Target: CBS domain protein, from Archaea

Target sequence: MLPELTEIGKRRRKLGLKQAQLARLAQVSQSMIAKIESGKIDPSFSKTKQIFEALEQQEHGERLTARDILTKNIISVNASEKLTHAIGLMKKHDISQLPVFSGENVVGSITEETILEKISSVDESTGRTGKQQDLSKLKISDVMDEPFPRVTEDTPSSLLGSLLAHSKAVLIVRKEKIIGIVTKADLLKTISA

Starting binder sequence: DLERLARKLRVVINEMERVVRRIERVAKDGSLSDKEKRRRIKSLIKSFKLLLMVFELLAQKLQ

Folding the sequences together gives this model.
Amino acid sequence: MLPELTEIGKRRRKLGLKQAQLARLAQVSQSMIAKIESGKIDPSFSKTKQIFEALEQQEHGERLTARDILTKNIISVNASEKLTHAIGLMKKHDISQLPVFSGENVVGSITEETILEKISSVDESTGRTGKQQDLSKLKISDVMDEPFPRVTEDTPSSLLGSLLAHSKAVLIVRKEKIIGIVTKADLLKTISA
Amino acid sequence: DLERLARKLRVVINEMERVVRRIERVAKDGSLSDKEKRRRIKSLIKSFKLLLMVFELLAQKLQ
């Protein structure tokens, strides 16, 4: 049983969606959304179902938290290990980012970008003596960047999205222990049809 | 995107070329013994192998 058609506009506006955006999500024309909301047409059951399914999918994604989204298996490296080890793990697991630990403490991060920046240090006006010529001796601590953001398991999906605009990953904690990691790929699994 | 991936691959290729040029310079350096030349070239080959790993990491994104 489908909700009243008058709910479409209310729920769309509550989600912050323009009519065109809802139309794209529901795979209908914008003019159909406008006519339905103004009371000018009664759409088919099939089209009505598509619209409410799109609304429900968006509303569900907004209720999700880090607990619902995270990946529990955190693949990581130690700061004292060689850069080649990090690259090897990235290849083996088909991932582009790793948290860096020293003992049980997270001390940094390493991504494809941090690696590329280190190997492309050609423009360093550096009169540095030869050390950069042996890339195979680089340690993860020599290339790592600041740690990924840490947030609680109750963190809303919308805040995770905002953080992932500026970071490759977010670490999820419960009672100060790291319990998981969230990437853009994890977030997309919950909201893509 | 593919354009960004292509730029990253070019960075890696440029660095590989630089490593080969350094190998050539070491090989031609008359002030170095054969033993020292071999040691330095072995180290440069290890750097080249790391760059190859980075190239492969980037390339597998197409799969």

Every structure and every effect described here was computed, with effects judged from predicted interfaces; nothing was measured in an experiment, and whether any of these designs really binds is unknown.

## Trial 1: R18K/R25E/K46G

Problem: The starting design is the best design so far. Is R18K/R25E/K46G expected to be affinity-enhancing or affinity-reducing?

Solution: Expected to be enhancing, so all three mutations are carried forward. Yet none of these positions grips the target. On helix 1, R18 only brushes the target's V122, and K18 only brushes D123; residue 25 has no steady contact before or after. On helix 2, K46 grazes S136, and G46 grazes D134 and S136. The visible gains are nearby: the backbone of the binder's S47 now hydrogen-bonds to D134, and L50 reaches S136. Which mutation deserves the credit, the contacts do not say.

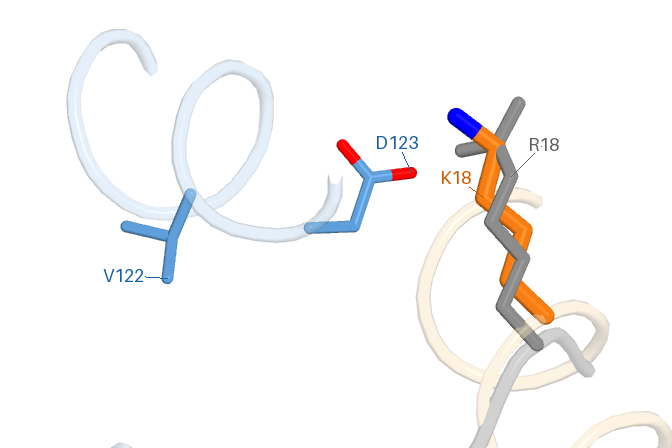
Close-up of R18K, with the old side chain in gray, the new one in orange and the target's V122 and D123 in blue. Only one of the repeated predictions is pictured each time, with dashes for its possible hydrogen bonds; the text goes by what most predictions agree on, which may be fewer bonds.

## Trial 2: R4E/R10A/I45V/L51M

Problem: Is R4E/R10A/I45V/L51M likely to be harmful to binding?

Solution: No, likely beneficial, and the new sequence becomes the best design so far. The contacts make this a puzzle. E4, on helix 1, now sits near the target's E113, and two negative charges should repel. A10 and V45 touch nothing steadily, just like the residues they replace. On helix 2, L51 packs against I119 and L135, while M51 keeps only I119. One clear gain is at S47, whose side chain now hydrogen-bonds to the backbone of Q133. The four mutations came together, so the benefit belongs to the set.

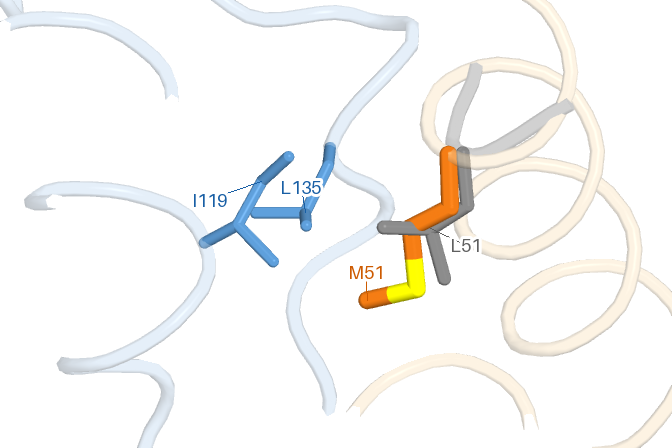
Close-up of L51M beside the target's I119 and L135.

## Trial 3: E4M/L58Y

Problem: Does E4M/L58Y bring about stronger binding than that of the best design so far?

Solution: No, binding is predicted to weaken greatly, and the best design stays as it was. On paper the swap looks attractive. M4 removes the like charge near the target's E113. Y58, on helix 2, hydrogen-bonds to the backbone of E112 and packs against E112 and L116, where L58 merely grazed E112. But the binder's K8 loses its salt bridge with E112, and E15 loses its packing on I119. Perhaps the bulkier tyrosine crowds out that salt bridge, though E4M changed at the same time.

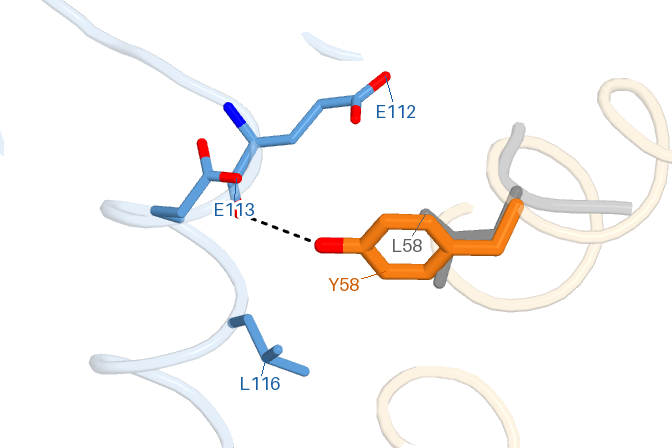
Close-up of L58Y beside the target's E112, E113 and L116.

## Trial 4: R22N/S47M/E56Q/L57V

Problem: Would R22N/S47M/E56Q/L57V be a gain or a loss for binding to the target?

Solution: A loss, and a large one by prediction; the set is dropped. Three of these residues lie on helix 2. S47 had hydrogen bonds to the target's Q133, D134 and L135; M47 has only packing, on Q132 and L135. E56 formed a salt bridge with K91, which Q56 replaces with a hydrogen bond and some packing. V57 still packs on M90 and K91, as L57 did. On helix 1, position 22 has only glancing contacts either way. A likely reason is that methionine cannot hydrogen-bond as serine does, and glutamine has no charge to offer K91, but the trial cannot separate the two.

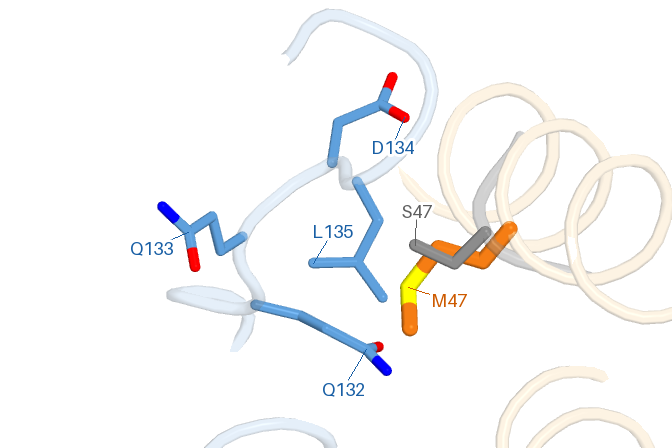
Close-up of S47M beside the target's Q132, Q133, D134 and L135.

## Trial 5: R40Q/S47W/K61Y

Problem: True or false: R40Q/S47W/K61Y makes the binder a weaker binder of the target.

Solution: True, it is predicted to become far weaker, and the mutations are not kept. All three sit on helix 2. Q40 gives up R40's packing on the target's Q132. W47 packs on I119, V122 and L135 but has none of S47's hydrogen bonds. Y61 hydrogen-bonds to the backbone of I95 and packs on S96 and E112, yet the salt bridge from K61 to E112 is gone. L50 also loses I87 and S136. Tryptophan is much larger than serine, so it may push the neighboring contacts apart.

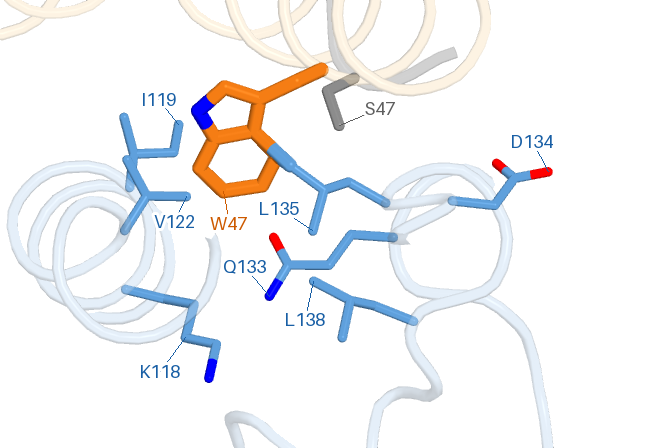
Close-up of S47W among the target's K118, I119, V122, Q133, D134, L135 and L138.

## Trial 6: E4L/S31A/L44W/V54L

Problem: Is E4L/S31A/L44W/V54L expected to be affinity-enhancing or affinity-reducing?

Solution: Expected to be strongly reducing, so the best design is unchanged. L4 removes the like charge beside the target's E113 but finds no steady partner. Position 31, in the loop between the helices, touches nothing in either version. On helix 2, W44 packs on Q132 just as L44 did, while L54 trades V54's contact with I119 for I115 and L116. L57 even gains packing on E112. These contacts do not explain so large a predicted loss.

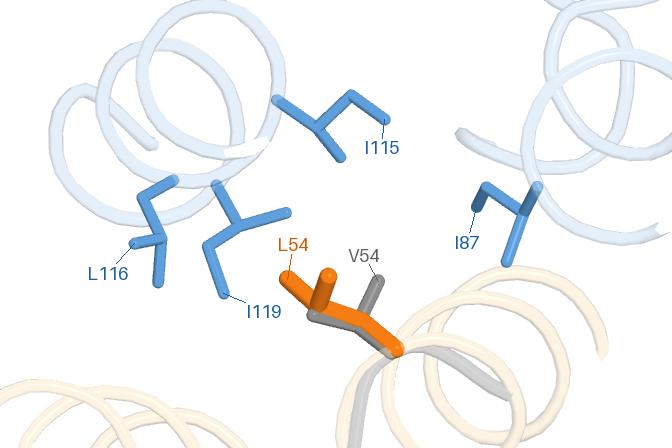
Close-up of V54L among the target's I87, I115, L116 and I119.

## Trial 7: L50Y/V54A

Problem: Is L50Y/V54A likely to be harmful to binding?

Solution: Yes, likely very harmful, and both mutations are set aside. In the best design so far, L50 on helix 2 nestles among the target's L83, T84, I87, I119, L135 and S136, and V54 packs on I119. The variant's placement is too uncertain for its new contacts to be read. Tyrosine brings a polar hydroxyl and a larger ring to a mostly greasy pocket, and alanine offers less surface than valine; either could plausibly hurt.

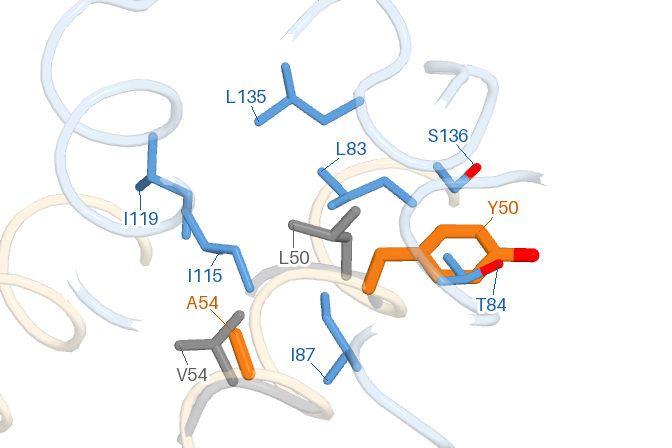
L50Y and V54A, with the variant laid onto the earlier design's pose, near the target's L83, T84, I87, I115, I119, L135 and S136.

## Trial 8: L50A/E56Y/K61R

Problem: Does L50A/E56Y/K61R bring about stronger binding than that of the best design so far?

Solution: No, binding is predicted to weaken greatly, and the earlier design stands. Three helix 2 anchors change at once: L50 in its pocket, E56 with its salt bridge to the target's K91, and K61, which hydrogen-bonds to S96 and pairs with E112. The model does not settle on a reliable pose, so the replacements' contacts are unknown. Alanine is probably too small to fill leucine's place, and tyrosine lacks the charge that suits K91. Arginine does keep lysine's charge, so K61R is harder to blame.

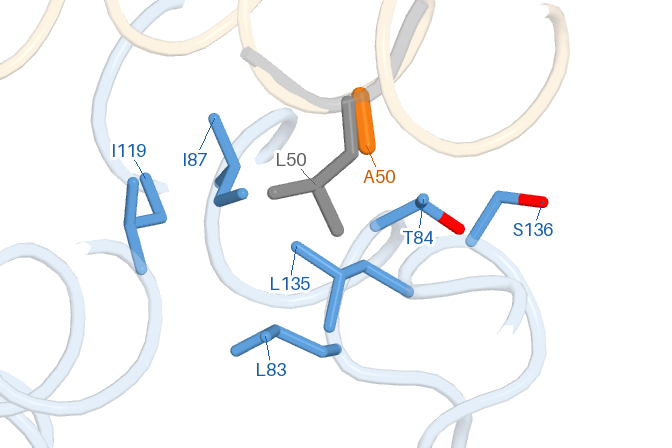
L50A, with the variant laid onto the earlier design's pose, near the target's L83, T84, I87, I119, L135 and S136.

## Trial 9: K18Y/G46Q/K61N

Problem: Would K18Y/G46Q/K61N be a gain or a loss for binding to the target?

Solution: A loss, predicted to be large, so nothing is carried forward. K18 has no steady contact in the best design so far, and G46 only skims the target's D134 and S136. K61 does more, with its hydrogen bond to S96 and its salt bridge to E112. No dependable pose emerges for the variant. The natural suspect is K61N, since asparagine is shorter and uncharged and cannot form that salt bridge, but the other two mutations remain possible culprits.

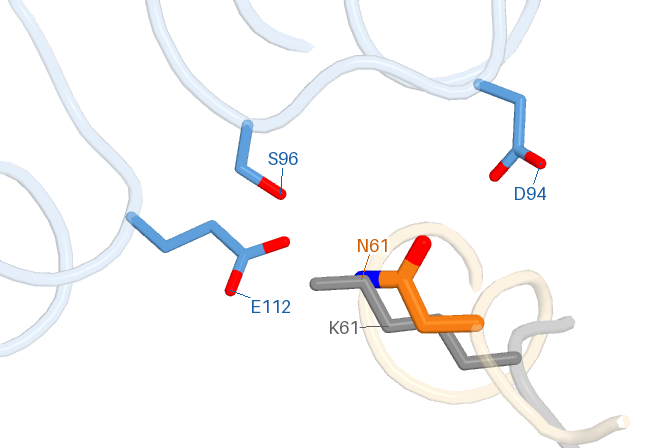
K61N, with the variant laid onto the earlier design's pose, near the target's D94, S96 and E112.

## Trial 10: R22N/K61E

Problem: True or false: R22N/K61E makes the binder a weaker binder of the target.

Solution: True, it is predicted to become much weaker, and the best design holds. R22 on helix 1 brushed the target's E124, G127 and Q132; N22 has no steady contact. K61 loses both its partners, S96 and E112, when it becomes E61. The whole predicted pose shifts, and the backbone hydrogen bond from S47 to D134 disappears. Charge offers a simple reading: a glutamate facing E112 would be repelled where lysine was attracted.

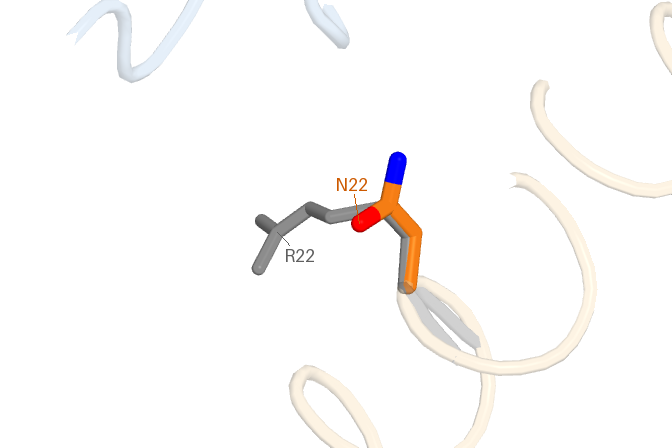
Close-up of R22N, with the old binder laid onto the new pose; no target residue is close enough to be drawn.

## Trial 11: V12R/R40A/L50R/Q60S

Problem: Is V12R/R40A/L50R/Q60S expected to be affinity-enhancing or affinity-reducing?

Solution: Expected to be strongly reducing; the set is rejected. V12 on helix 1 only grazes the target's L116, and R40 packs on Q132. The weightier residues are L50, deep in its set of contacts, and Q60, whose side chain hydrogen-bonds to the backbone of K91 and to D94. The variant's pose cannot be trusted. Placing arginine's charge among largely nonpolar neighbors is a probable cost, though four mutations share the result.

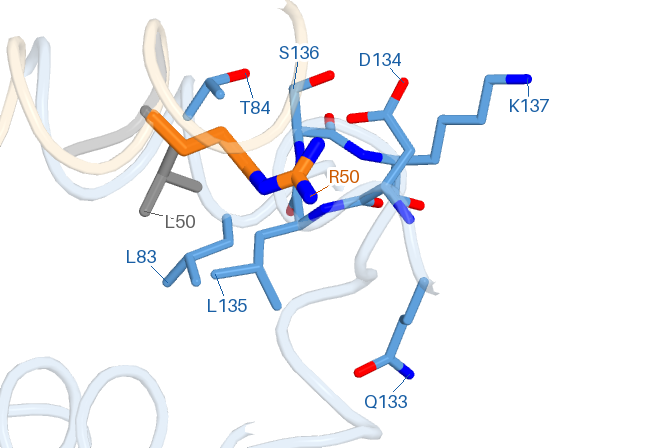
L50R, with the variant laid onto the earlier design's pose, near the target's L83, T84, Q133, D134, L135, S136 and K137.

## Trial 12: E15D/L44M/M53I/L58T

Problem: Is E15D/L44M/M53I/L58T likely to be harmful to binding?

Solution: Yes, likely very harmful, and the best design so far remains. Before the change, E15 on helix 1 packs on the target's I119 and S120. On helix 2, L44 packs on Q132, M53 packs on T84 and I87, and L58 just grazes E112. Afterward the placement is too doubtful to read. These swaps look mild, apart from threonine being smaller and more polar than leucine, and the contacts cannot show which of them matters.

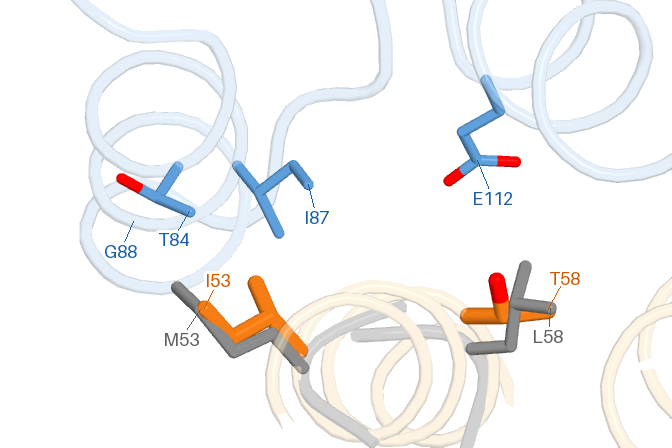
M53I and L58T, with the variant laid onto the earlier design's pose, near the target's T84, I87, G88 and E112.

## Trial 13: K18R/G46R/Q60Y

Problem: Does K18R/G46R/Q60Y bring about stronger binding than that of the best design so far?

Solution: No, binding is predicted to weaken greatly, and the mutations are discarded. K18 and G46 have little hold on the target to lose. Q60, near the end of helix 2, has plenty: it hydrogen-bonds to the backbone of K91 and to D94, and it packs on K91. With no reliable pose for the variant, Y60's contacts are unknown. Tyrosine lacks glutamine's amide group, so losing those hydrogen bonds is a reasonable guess, not a demonstrated cause.

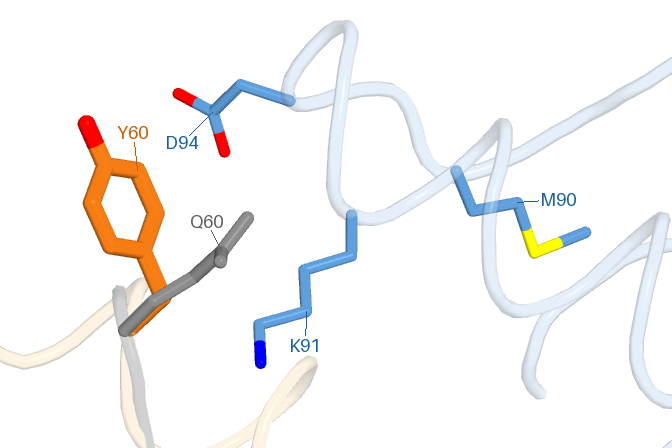
Q60Y, with the variant laid onto the earlier design's pose, near the target's M90, K91 and D94.

## Trial 14: K18E/K42R/L50F

Problem: Would K18E/K42R/L50F be a gain or a loss for binding to the target?

Solution: A loss by prediction, plain but not drastic, so the best design does not change. F50 keeps every contact of L50 and adds the target's I115. V54 also gains I115, and L57 gains I87. R42 skims D134 as K42 did, and position 18 has no steady contact in either form. The contacts therefore do not explain the loss. Phenylalanine, being nonpolar, suits this pocket in character, but it is bulkier than leucine and may fit less comfortably.

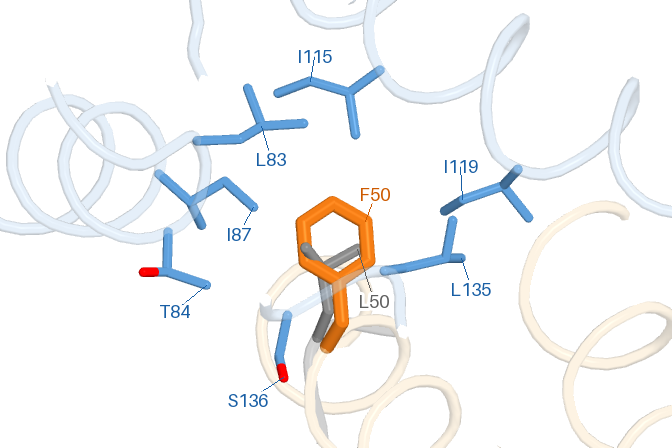
Close-up of L50F among the target's L83, T84, I87, I115, I119, L135 and S136.

## Trial 15: E15G/K49E

Problem: True or false: E15G/K49E makes the binder a weaker binder of the target.

Solution: False, it is predicted to become a stronger binder, and both mutations enter the best design so far. At first sight helix 1 loses out: E15 packed on the target's I119 and S120, while G15 only brushes I119. K8 also drops its salt bridge with E113, though it keeps the one with E112. Position 49 on helix 2 has no steady contact either way. In return, V11 packs on L116, V54 on I87 and L57 on E112. These small gains agree with the prediction, but how the two mutations produce them is unclear.

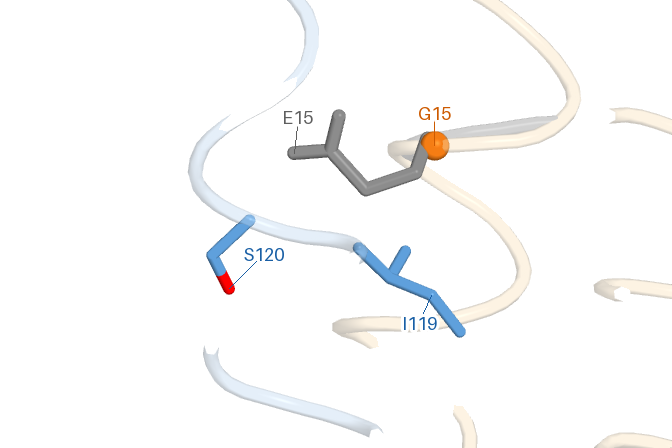
Close-up of E15G beside the target's I119 and S120.

## Trial 16: S43Y/S47N/L57W/K61A

Problem: Is S43Y/S47N/L57W/K61A expected to be affinity-enhancing or affinity-reducing?

Solution: Expected to be strongly reducing, so the design from trial 15 stays in place. New contacts are plentiful on helix 2. Y43 packs on the target's Q132 and D134, and W57 adds S96 and I115 along with a hydrogen bond to the backbone of I95. N47 keeps its side-chain hydrogen bonds to Q133 and L135 but loses the backbone one to D134. A61 loses both the hydrogen bond to S96 and the salt bridge to E112, and L50 lets go of L83, I119 and S136. Alanine has no charge to offer E112, which probably contributes.

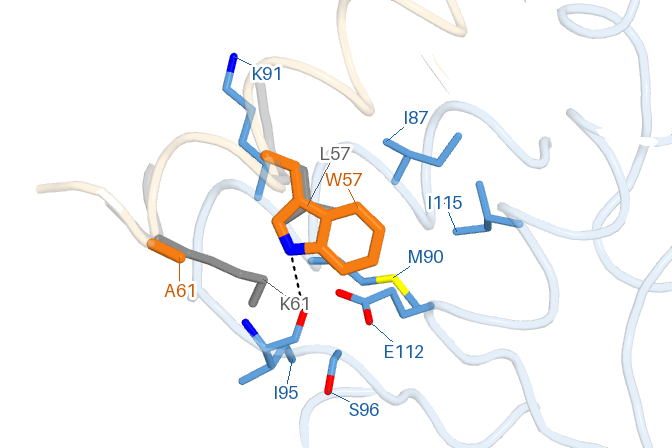
Close-up of L57W and K61A among the target's I87, M90, K91, I95, S96, E112 and I115.

## The best design overall

The best design is the one from trial 15, predicted to bind far better than the starting design, with a confidently modelled interface.

Final binder sequence: DLEELARKLAVVINGMEKVVRRIEEVAKDGSLSDKEKRRRIKSLVGSFELMLMVFELLAQKLQ

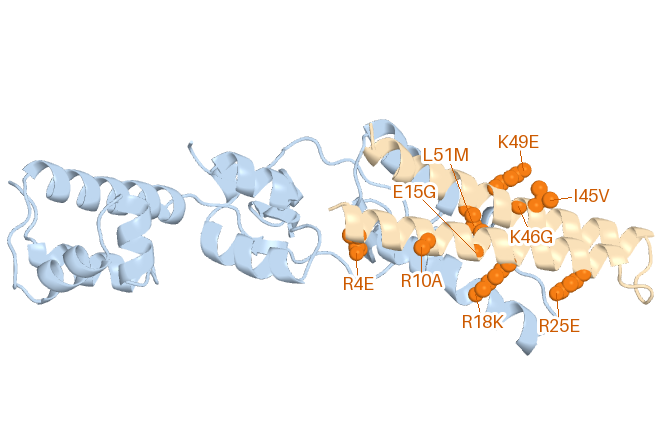
The whole final complex, with the target in pale blue, the binder in pale orange and the side chains that differ from the start as orange spheres.

## What this target wants from a binder

The predictions favor a helix 2 that combines a greasy center with polar and charged anchors. At position 50, keep leucine: tyrosine, alanine and arginine all appear in strongly weakened sets, and even phenylalanine comes with a loss. M53, V54 and L57 support it with nonpolar packing on T84, I87, I119 and M90.

At position 47, a small serine that hydrogen-bonds to Q133, D134 and L135 is favored over methionine, tryptophan or asparagine. At 56, a negative charge suits K91. At 60, glutamine suits K91 and D94. At 61, lysine suits S96 and E112, and glutamate looks especially ill-matched there. On helix 1, K8 also answers the acidic E112.

Avoid trading these anchors for bulk or extra packing, since several variants gained contacts and were still predicted to bind worse. Positions with little contact, such as 25, 45 and 49, accepted changes within improved sets. Most mutations were tried in groups, so treat each single-residue lesson as a strong hint, not a proof.